# Editing a nanobody against NADH-quinone oxidoreductase

The target, NADH-quinone oxidoreductase from a Candidatus Rokubacteria bacterium: MTAADARARIQERFGVDAVADGGLGVTLPRDRWQEFARFAHDELGCRYFNWLSAVDWQDQGLEVLCRLENLDAPLVVAMRTRLPAGQTRCPSLTSLYRGANWMERECYDMFGIVFEGHPDLRRILLSDDWEGYPLRKDYAVDTPLAPYR

The starting nanobody, numbered sequentially along the chain: EVQLVESGGGLVQPGGSLRLSCAASGRTSGVLSMGWYRQAPGKGRELVAGIFRSNGETGYADSVKGRFTISRDNAKNTLYLQMNSLRPEDTAVYYCAFGILVRSPNHREMVYYWGQGTLVTVSS

Folding the sequences together gives this model.
Amino acid sequence: MTAADARARIQERFGVDAVADGGLGVTLPRDRWQEFARFAHDELGCRYFNWLSAVDWQDQGLEVLCRLENLDAPLVVAMRTRLPAGQTRCPSLTSLYRGANWMERECYDMFGIVFEGHPDLRRILLSDDWEGYPLRKDYAVDTPLAPYR
Amino acid sequence: EVQLVESGGGLVQPGGSLRLSCAASGRTSGVLSMGWYRQAPGKGRELVAGIFRSNGETGYADSVKGRFTISRDNAKNTLYLQMNSLRPEDTAVYYCAFGILVRSPNHREMVYYWGQGTLVTVSS
């Protein structure tokens, strides 16, 4: 399956035009998050889970990101969803990708995002080093954090 | 700008043991989590074991519990995976990954850095 074929299938099934983003980038409403991941897994052959993470856009709310791959095609799909302002719930991808388990726990610990359906969602950062949700806009995080670059 | 280099893979018979190492270099301040993942031929990448920096809590995939142990050496910036009682289904490329906080003027995110992988083959 080529990227052009995958883009056409995404448009047909979800009514969204995937954009170039090191592969196919797709922005989805939260209520289609798990449905799209299942489609990518089953229809686009994206069986490889690369990573899942989140972004705190401060007063613009939270965003969940996931990167999936079809290693045979090859094909990269980057999926994104913005959570409505003040909301912190997102469907879990653990039913499709075992690799999502740990990273969803990290996002819960750092951002307070509750992944609905996750089998073992609990706070880990209730240690003496961390209080609150350290990667949320209302949590003061100072050095020693390095730029990712 | 974290570079991760895995080592310790190889060919081993069923029931054998291997110890994988992941040496981290570059800017390791800001590491929040570390983990080992594996990818078998024709399959997706899956978590094997993870460890959180803040409290040292570990997690394991059910398929490796009791056989594999994740550990770290803070002085050497090295992550380890001790693999005992190896089985043919453990055959995979093993990757280490570090989750690192990235801060920008208008947002904060966790970014994952990956090693190139080390091959473990378990066969008679």

All structures and outcomes here are a model's predictions, unverified by experiment.

## Step 1

The binder gets tyrosine in place of Phe52 (CDR2) and arginine in place of Asn106 (CDR3). Phe52 rests against target Trp102, Glu106 and Ile124, while Asn106 grazes target Asp56, Trp57 and Gln58.

The pair is predicted to leave a poorer binder than the starting design, which remains the current lead. The model cannot place the variant reliably, so the cause is unclear.

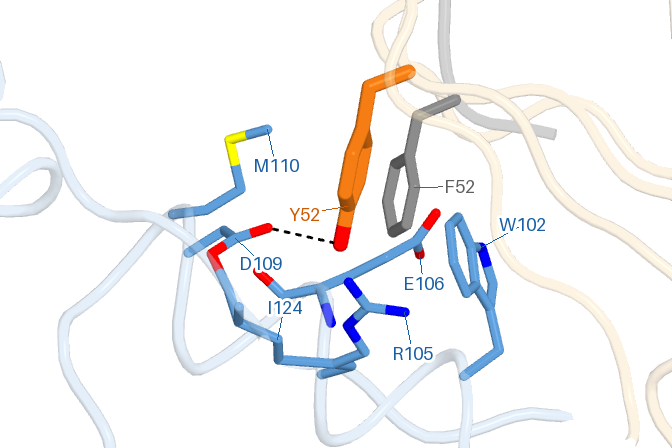
Tyrosine (orange) in place of binder Phe52 (gray), with target Trp102, Glu106 and Ile124 among the residues in blue. Throughout, dashed lines are the polar contacts of just the one model drawn; only those that persist from model to model count as bonds in the text.

## Step 2

Arginine goes in place of binder Phe52, and leucine in place of Gly99, a CDR3 residue with no lasting target contact.

Predicted binding improves, and both replacements enter the current lead. Arg52 keeps the phenylalanine's neighbors and adds a salt bridge to target Asp109, despite lying near the like-charged target Arg105. Leu99 reaches target Glu106, and the binder resettles, bringing its Met110 against target Cys107 and Phe111. Charge pairing and better filling may both help.

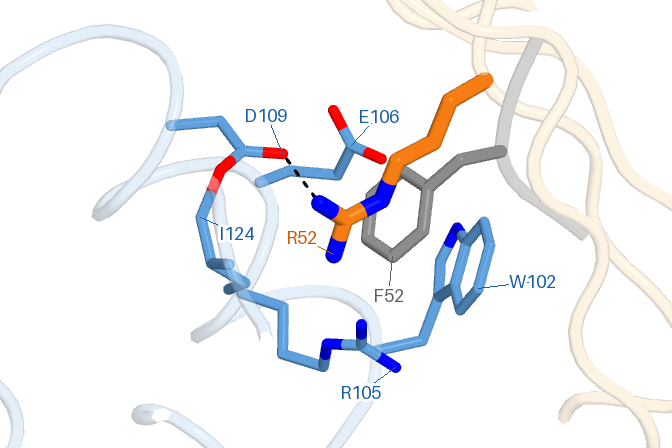
Arginine in place of binder Phe52, with target Trp102, Arg105, Glu106 and Asp109.

## Step 3

This step tests alanine in place of binder His107, which lies against target Val55 and Trp57 from CDR3.

The result is a tighter predicted binder and becomes the current lead. Ala107 keeps only the Trp57 contact, and the binder moves. A smaller side chain may let the loop sit more comfortably along this target strand.

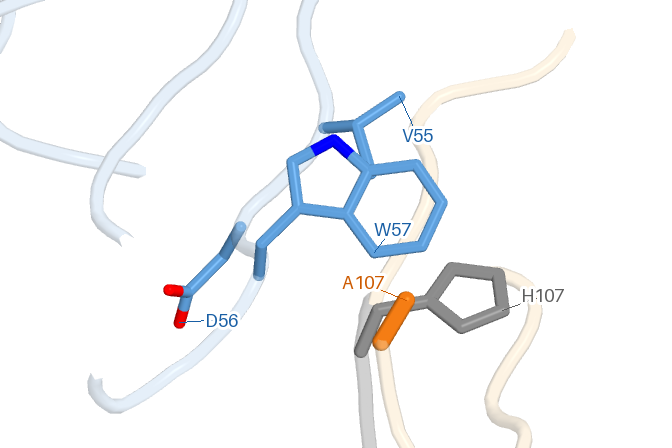
Alanine in place of binder His107, with target Val55, Asp56 and Trp57.

## Step 4

The binder takes glycine in place of Ile51 (CDR2), which brushes target Trp102, and phenylalanine in place of Tyr112 (CDR3), which meets target Trp51 and Met103.

Against the current lead, the variant loses heavily on predicted affinity. No trustworthy complex emerges. Glycine could loosen the base of CDR2, or the tyrosine hydroxyl could matter.

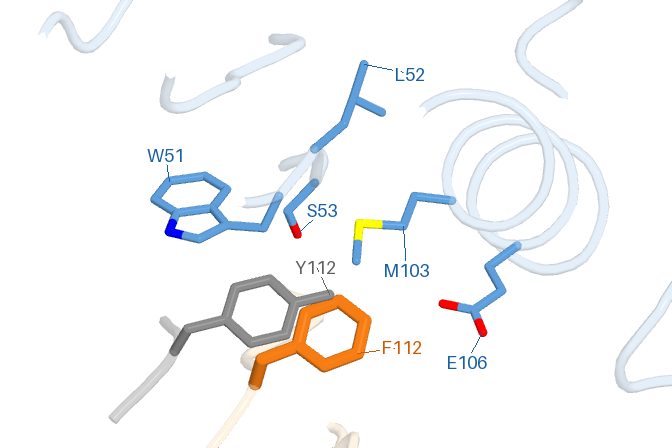
Phenylalanine in place of binder Tyr112, with target Trp51, Met103 and Glu106.

## Step 5

Proline goes in place of binder Ala107, beside target Trp57, and leucine in place of binder Met110. This CDR3 methionine hydrogen-bonds through its backbone to target Ser53 and Ala54, and nestles among target Glu106, Cys107, Met110 and Phe111.

The pair is predicted to leave a far poorer binder than the current lead. Its position on the target is uncertain. Proline may distort the loop, or branched leucine may fit badly where flexible methionine sits.

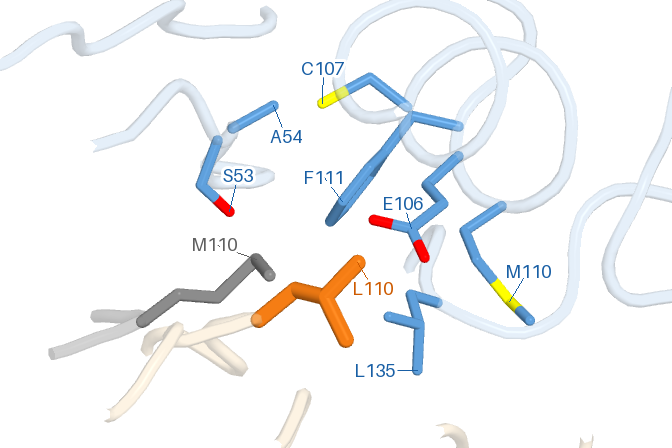
Leucine in place of binder Met110, with target Ser53, Ala54, Cys107 and Phe111.

## Step 6

The replacement is phenylalanine in place of binder Leu101, a CDR3 residue touching target Phe111.

Predicted binding declines sharply from the current lead. The ring lies against target Leu135 and Leu145 instead, and the displaced binder loses the salt bridge from its Glu57 to target Arg105. Phenylalanine probably fits the leucine's space poorly, despite being hydrophobic too.

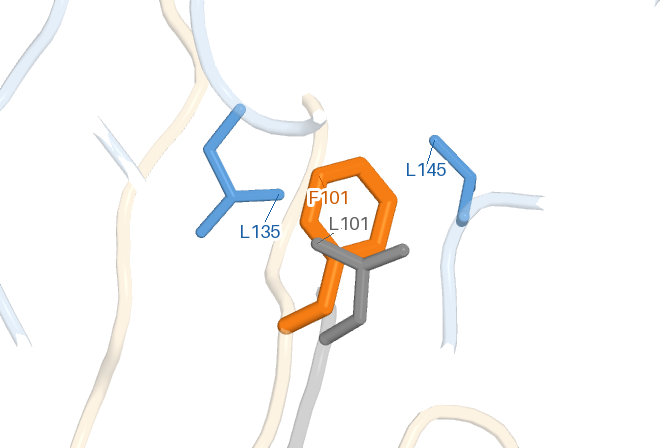
Phenylalanine in place of binder Leu101, with target Leu135 and Leu145 and the old binder overlaid on the new pose.

## Step 7

The binder gets arginine in place of Glu57, the CDR2 partner of target Arg105, and proline in place of Ala107, next to target Trp57.

This is a far looser predicted binder than the current lead. Arg57 lies against target Leu126 and Ser127. Pro107 touches target Val55 and Trp57, but binder Met110 loses its backbone bond to target Ala54. Rigid proline may be pulling CDR3 away from the strand.

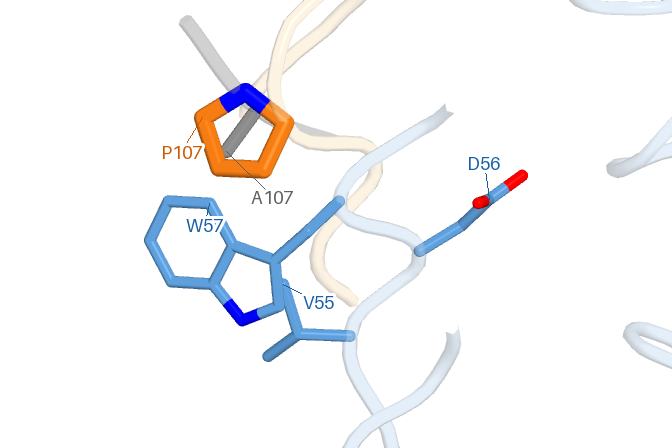
Proline in place of binder Ala107, with target Val55, Asp56 and Trp57 and the old binder overlaid on the new pose.

## Step 8

Lysine goes in place of both binder Ser54 (CDR2), which has no stable contact, and binder Pro105 (CDR3), which skims target Gln58.

The variant roughly ties on predicted affinity, and the current lead stays. The binder shifts, but neither lysine finds a new partner, suggesting that both remain largely in solvent.

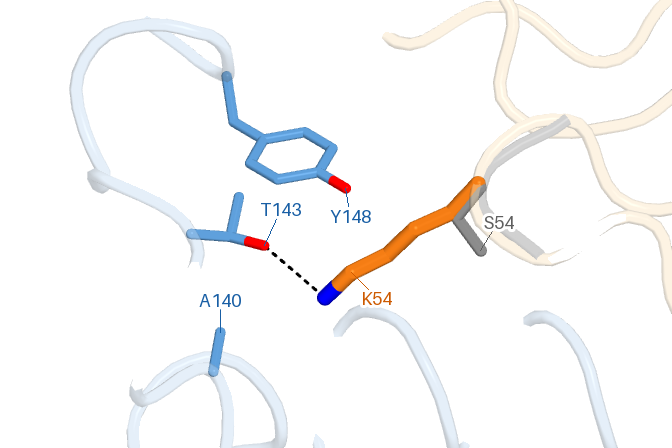
Lysine in place of binder Ser54, with target Ala140, Thr143 and Tyr148 and the old binder overlaid on the new pose.

## Step 9

Next is isoleucine in place of binder Glu109, a CDR3 residue resting on target Val55.

Predicted binding is essentially unchanged, so the current lead keeps its glutamate. Isoleucine makes the same contact, which apparently needs no charge and gains little from extra hydrophobicity.

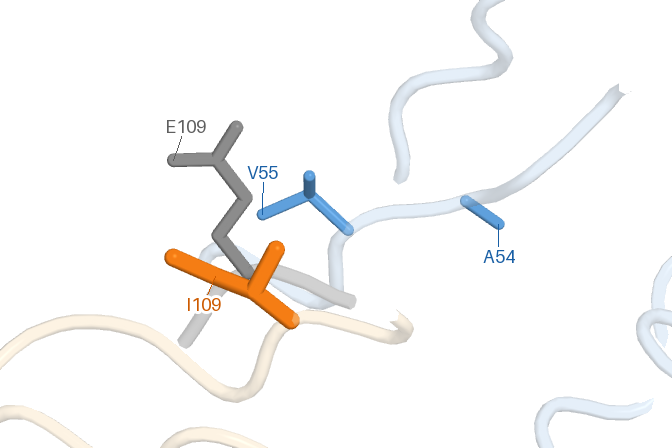
Isoleucine in place of binder Glu109, with target Ala54 and Val55.

## Step 10

Threonine goes in place of both binder Ser54, still clear of the target, and binder Pro105, at the fringe of target Gln58.

Predicted binding holds about steady, and the current lead is retained. The binder moves somewhat, yet the threonines add no contacts. As with lysine, these peripheral positions seem tolerant.

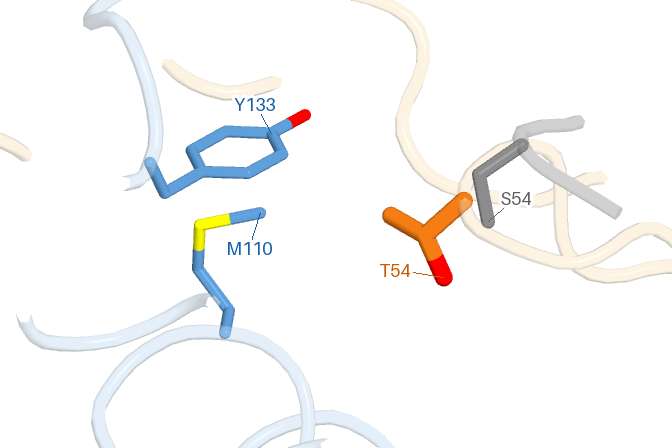
Threonine in place of binder Ser54, with target Met110 and Tyr133 and the old binder overlaid on the new pose.

## Step 11

The binder takes tyrosine in place of Arg52 and arginine in place of Leu101. Arg52 now touches target Trp102 and forms salt bridges with target Glu106 and Asp109, while Leu101 meets target Phe111.

The result is a looser predicted binder than the current lead. Tyr52 lies against target Trp102, Ile124 and Leu125, and Arg101 against target Leu135. Losing the salt bridges and putting a charge beside hydrophobic residues are both plausible costs.

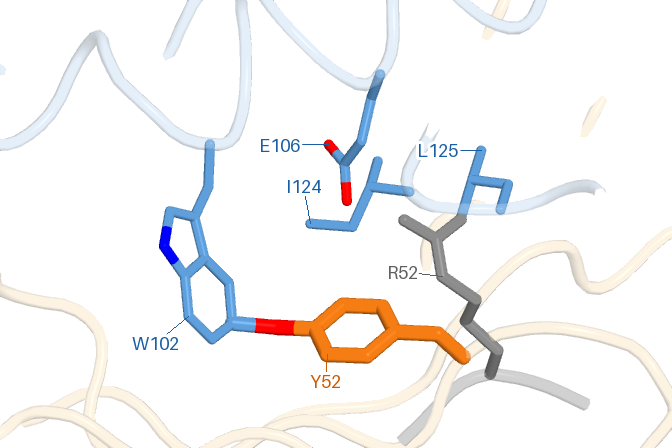
Tyrosine in place of binder Arg52, with target Trp102, Ile124 and Leu125 and the old binder overlaid on the new pose.

## Step 12

Arginine goes in place of binder Glu57, which pairs with target Arg105, and glutamate in place of binder Pro105, near target Gln58.

The variant wins on predicted affinity, and both replacements join the current lead. Arg57 only brushes target Ser127 and Asp128, and Glu105 still skims Gln58. The binder adjusts, bringing its framework Trp114 onto target Met103, but the contacts do not clearly explain the gain. Since step 7 also had Arg57, proline becomes the likelier culprit there.

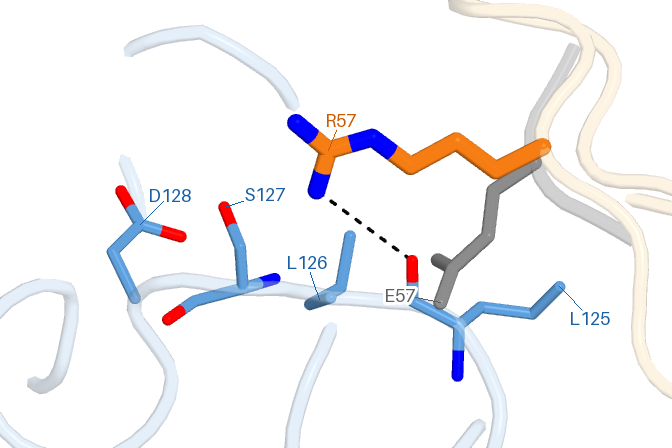
Arginine in place of binder Glu57, with target Ser127 and Asp128 and the old binder overlaid on the new pose.

## Step 13

The binder gets phenylalanine in place of Leu32 (CDR1) and tryptophan in place of Ser54. Both old residues now touch target Tyr139, and Leu32 also meets target Met110.

The pair is predicted to leave a much poorer binder than the current lead. Both rings reach target Leu126, while binder Ser33 loses its hydrogen bond, and Arg52 its salt bridge, to target Glu106. The added bulk probably levers the binder out of position.

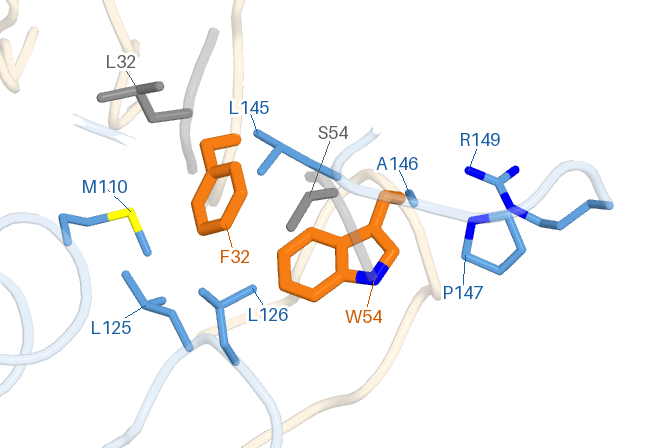
Phenylalanine in place of binder Leu32 and tryptophan in place of binder Ser54, with target Met110, Leu126 and Pro147.

## Step 14

Alanine goes in place of binder Ser29, a CDR1 residue without a firm contact, and arginine in place of binder Leu99, which leans on target Glu106.

Predicted binding falls far below the current lead. Ala29 grazes target Ala146. Arg99 hydrogen-bonds to target Leu52 and Ser53 and pairs with Glu106, but binder Arg52 loses its own bridge to that glutamate. The two arginines may be competing for one acid.

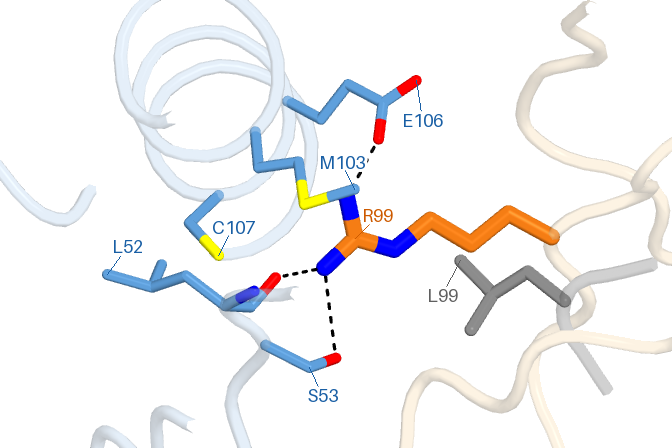
Arginine in place of binder Leu99, with target Leu52, Ser53 and Glu106.

## Step 15

This step tests valine in place of binder Leu32, which touches target Met110 and Tyr139, and arginine in place of binder Met110, lodged by target Cys107 and Phe111.

The result is a far looser predicted binder than the current lead. The model finds no dependable arrangement. Burying a charge in the methionine's largely nonpolar niche is a plausible cause, though shortening Leu32 may contribute.

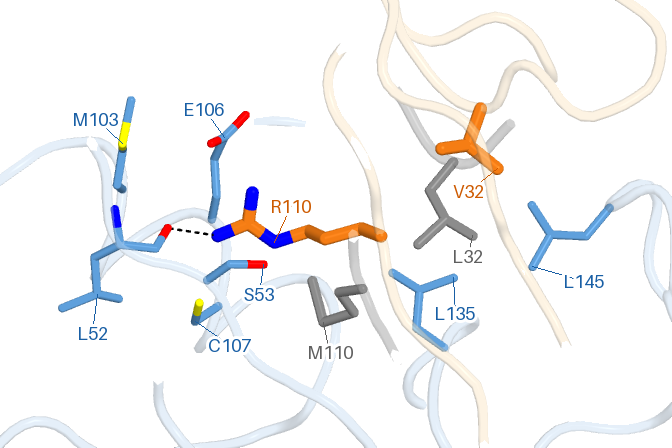
Arginine in place of binder Met110 and valine in place of binder Leu32, with target Ser53, Glu106 and Cys107.

## Step 16

The binder takes leucine in place of Ser33, the CDR1 residue hydrogen-bonded to target Glu106, and serine in place of Arg57, which lies near target Ser127 and Asp128.

Against the current lead, the variant loses badly on predicted affinity. Leu33 hardly reaches Glu106, and Ser57 has no partner. Leucine's side chain cannot hydrogen-bond, which may account for much of the loss.

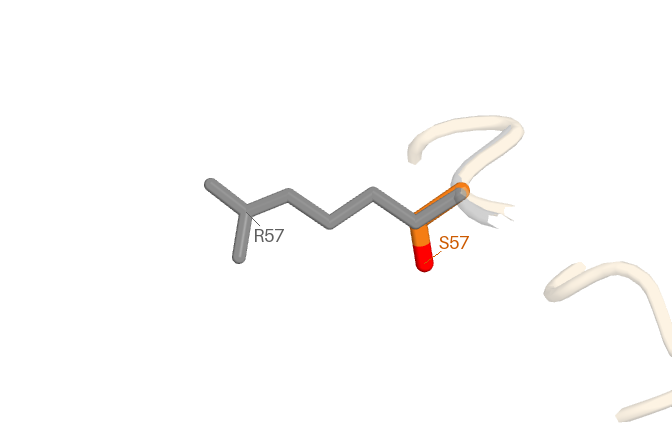
Serine in place of binder Arg57, with the old binder overlaid on the new pose and no target residue close enough to draw.

## Step 17

Serine goes in place of binder Ile51 and phenylalanine in place of binder Arg57. The old residues lightly touch target Trp102 and target Ser127 and Asp128, respectively.

The pair is predicted to leave a poorer binder than the current lead. Ser51 loses contact, Phe57 only grazes Trp102, and binder Arg52 sits less snugly against target Asp109. As in step 4, shrinking Ile51 may weaken the support for CDR2.

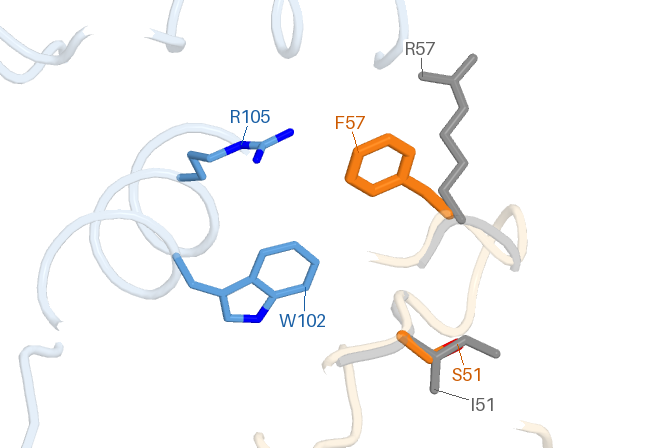
Phenylalanine in place of binder Arg57 and serine in place of binder Ile51, with target Trp102 and Arg105.

## Step 18

The binder gets leucine in place of Arg52, the partner of target Glu106 and Asp109, and isoleucine in place of Leu101, which meets target Met110 and Phe111.

Predicted binding drops steeply from the current lead. Leu52 moves to target Leu125 and Leu126, and Ile101 to target Leu135. These nonpolar contacts apparently cannot make up for the lost salt bridges and rearranged CDR3.

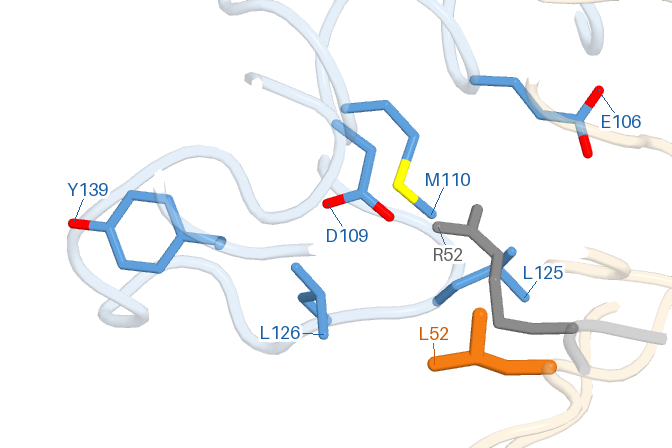
Leucine in place of binder Arg52, with target Glu106, Asp109, Leu125 and Leu126.

## What this target wants

The best design comes from step 12 and carries Arg52, Arg57, Leu99, Glu105 and Ala107. It is predicted to bind far better than the start, with a confidently modelled interface.

Its sequence: EVQLVESGGGLVQPGGSLRLSCAASGRTSGVLSMGWYRQAPGKGRELVAGIRRSNGRTGYADSVKGRFTISRDNAKNTLYLQMNSLRPEDTAVYYCAFLILVRSENAREMVYYWGQGTLVTVSS

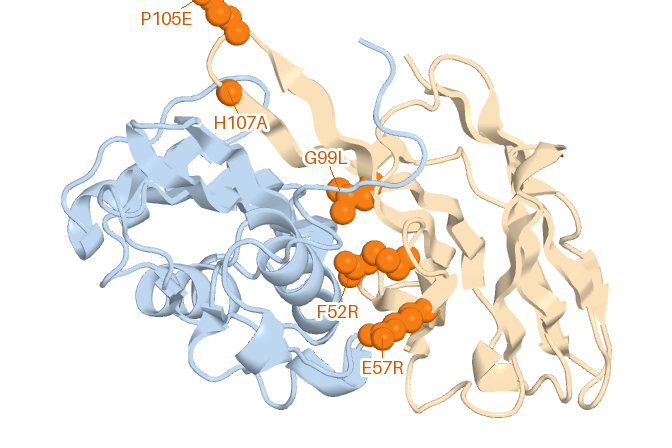
The final complex, with the target pale blue, the binder pale orange and the changed side chains as orange spheres.

Most replacements came in pairs, so their individual roles remain inferences. Around target Glu106 and Asp109, the predictions favor arginine at binder position 52, a small hydrogen-bonding serine at 33 and leucine at 99.

At the hydrophobic patch of target Met110 and Phe111, they favor the binder's Leu32, Leu101 and flexible Met110. The CDR3 backbone at binder positions 108 and 110 bonds to the target strand from Ser53 to Asp56, with a small alanine preferred at 107. Binder Tyr37, Tyr112 and Trp114 cover target Met103.

Binder Arg57 and Glu105 are favored together, for unclear reasons, while positions 54, 105 and 109 show some tolerance. The predictions argue against phenylalanine at binder position 101 and, less directly, against proline at 107, arginine at 99 or 110, paired aromatics at 32 and 54, and shrinking Ile51.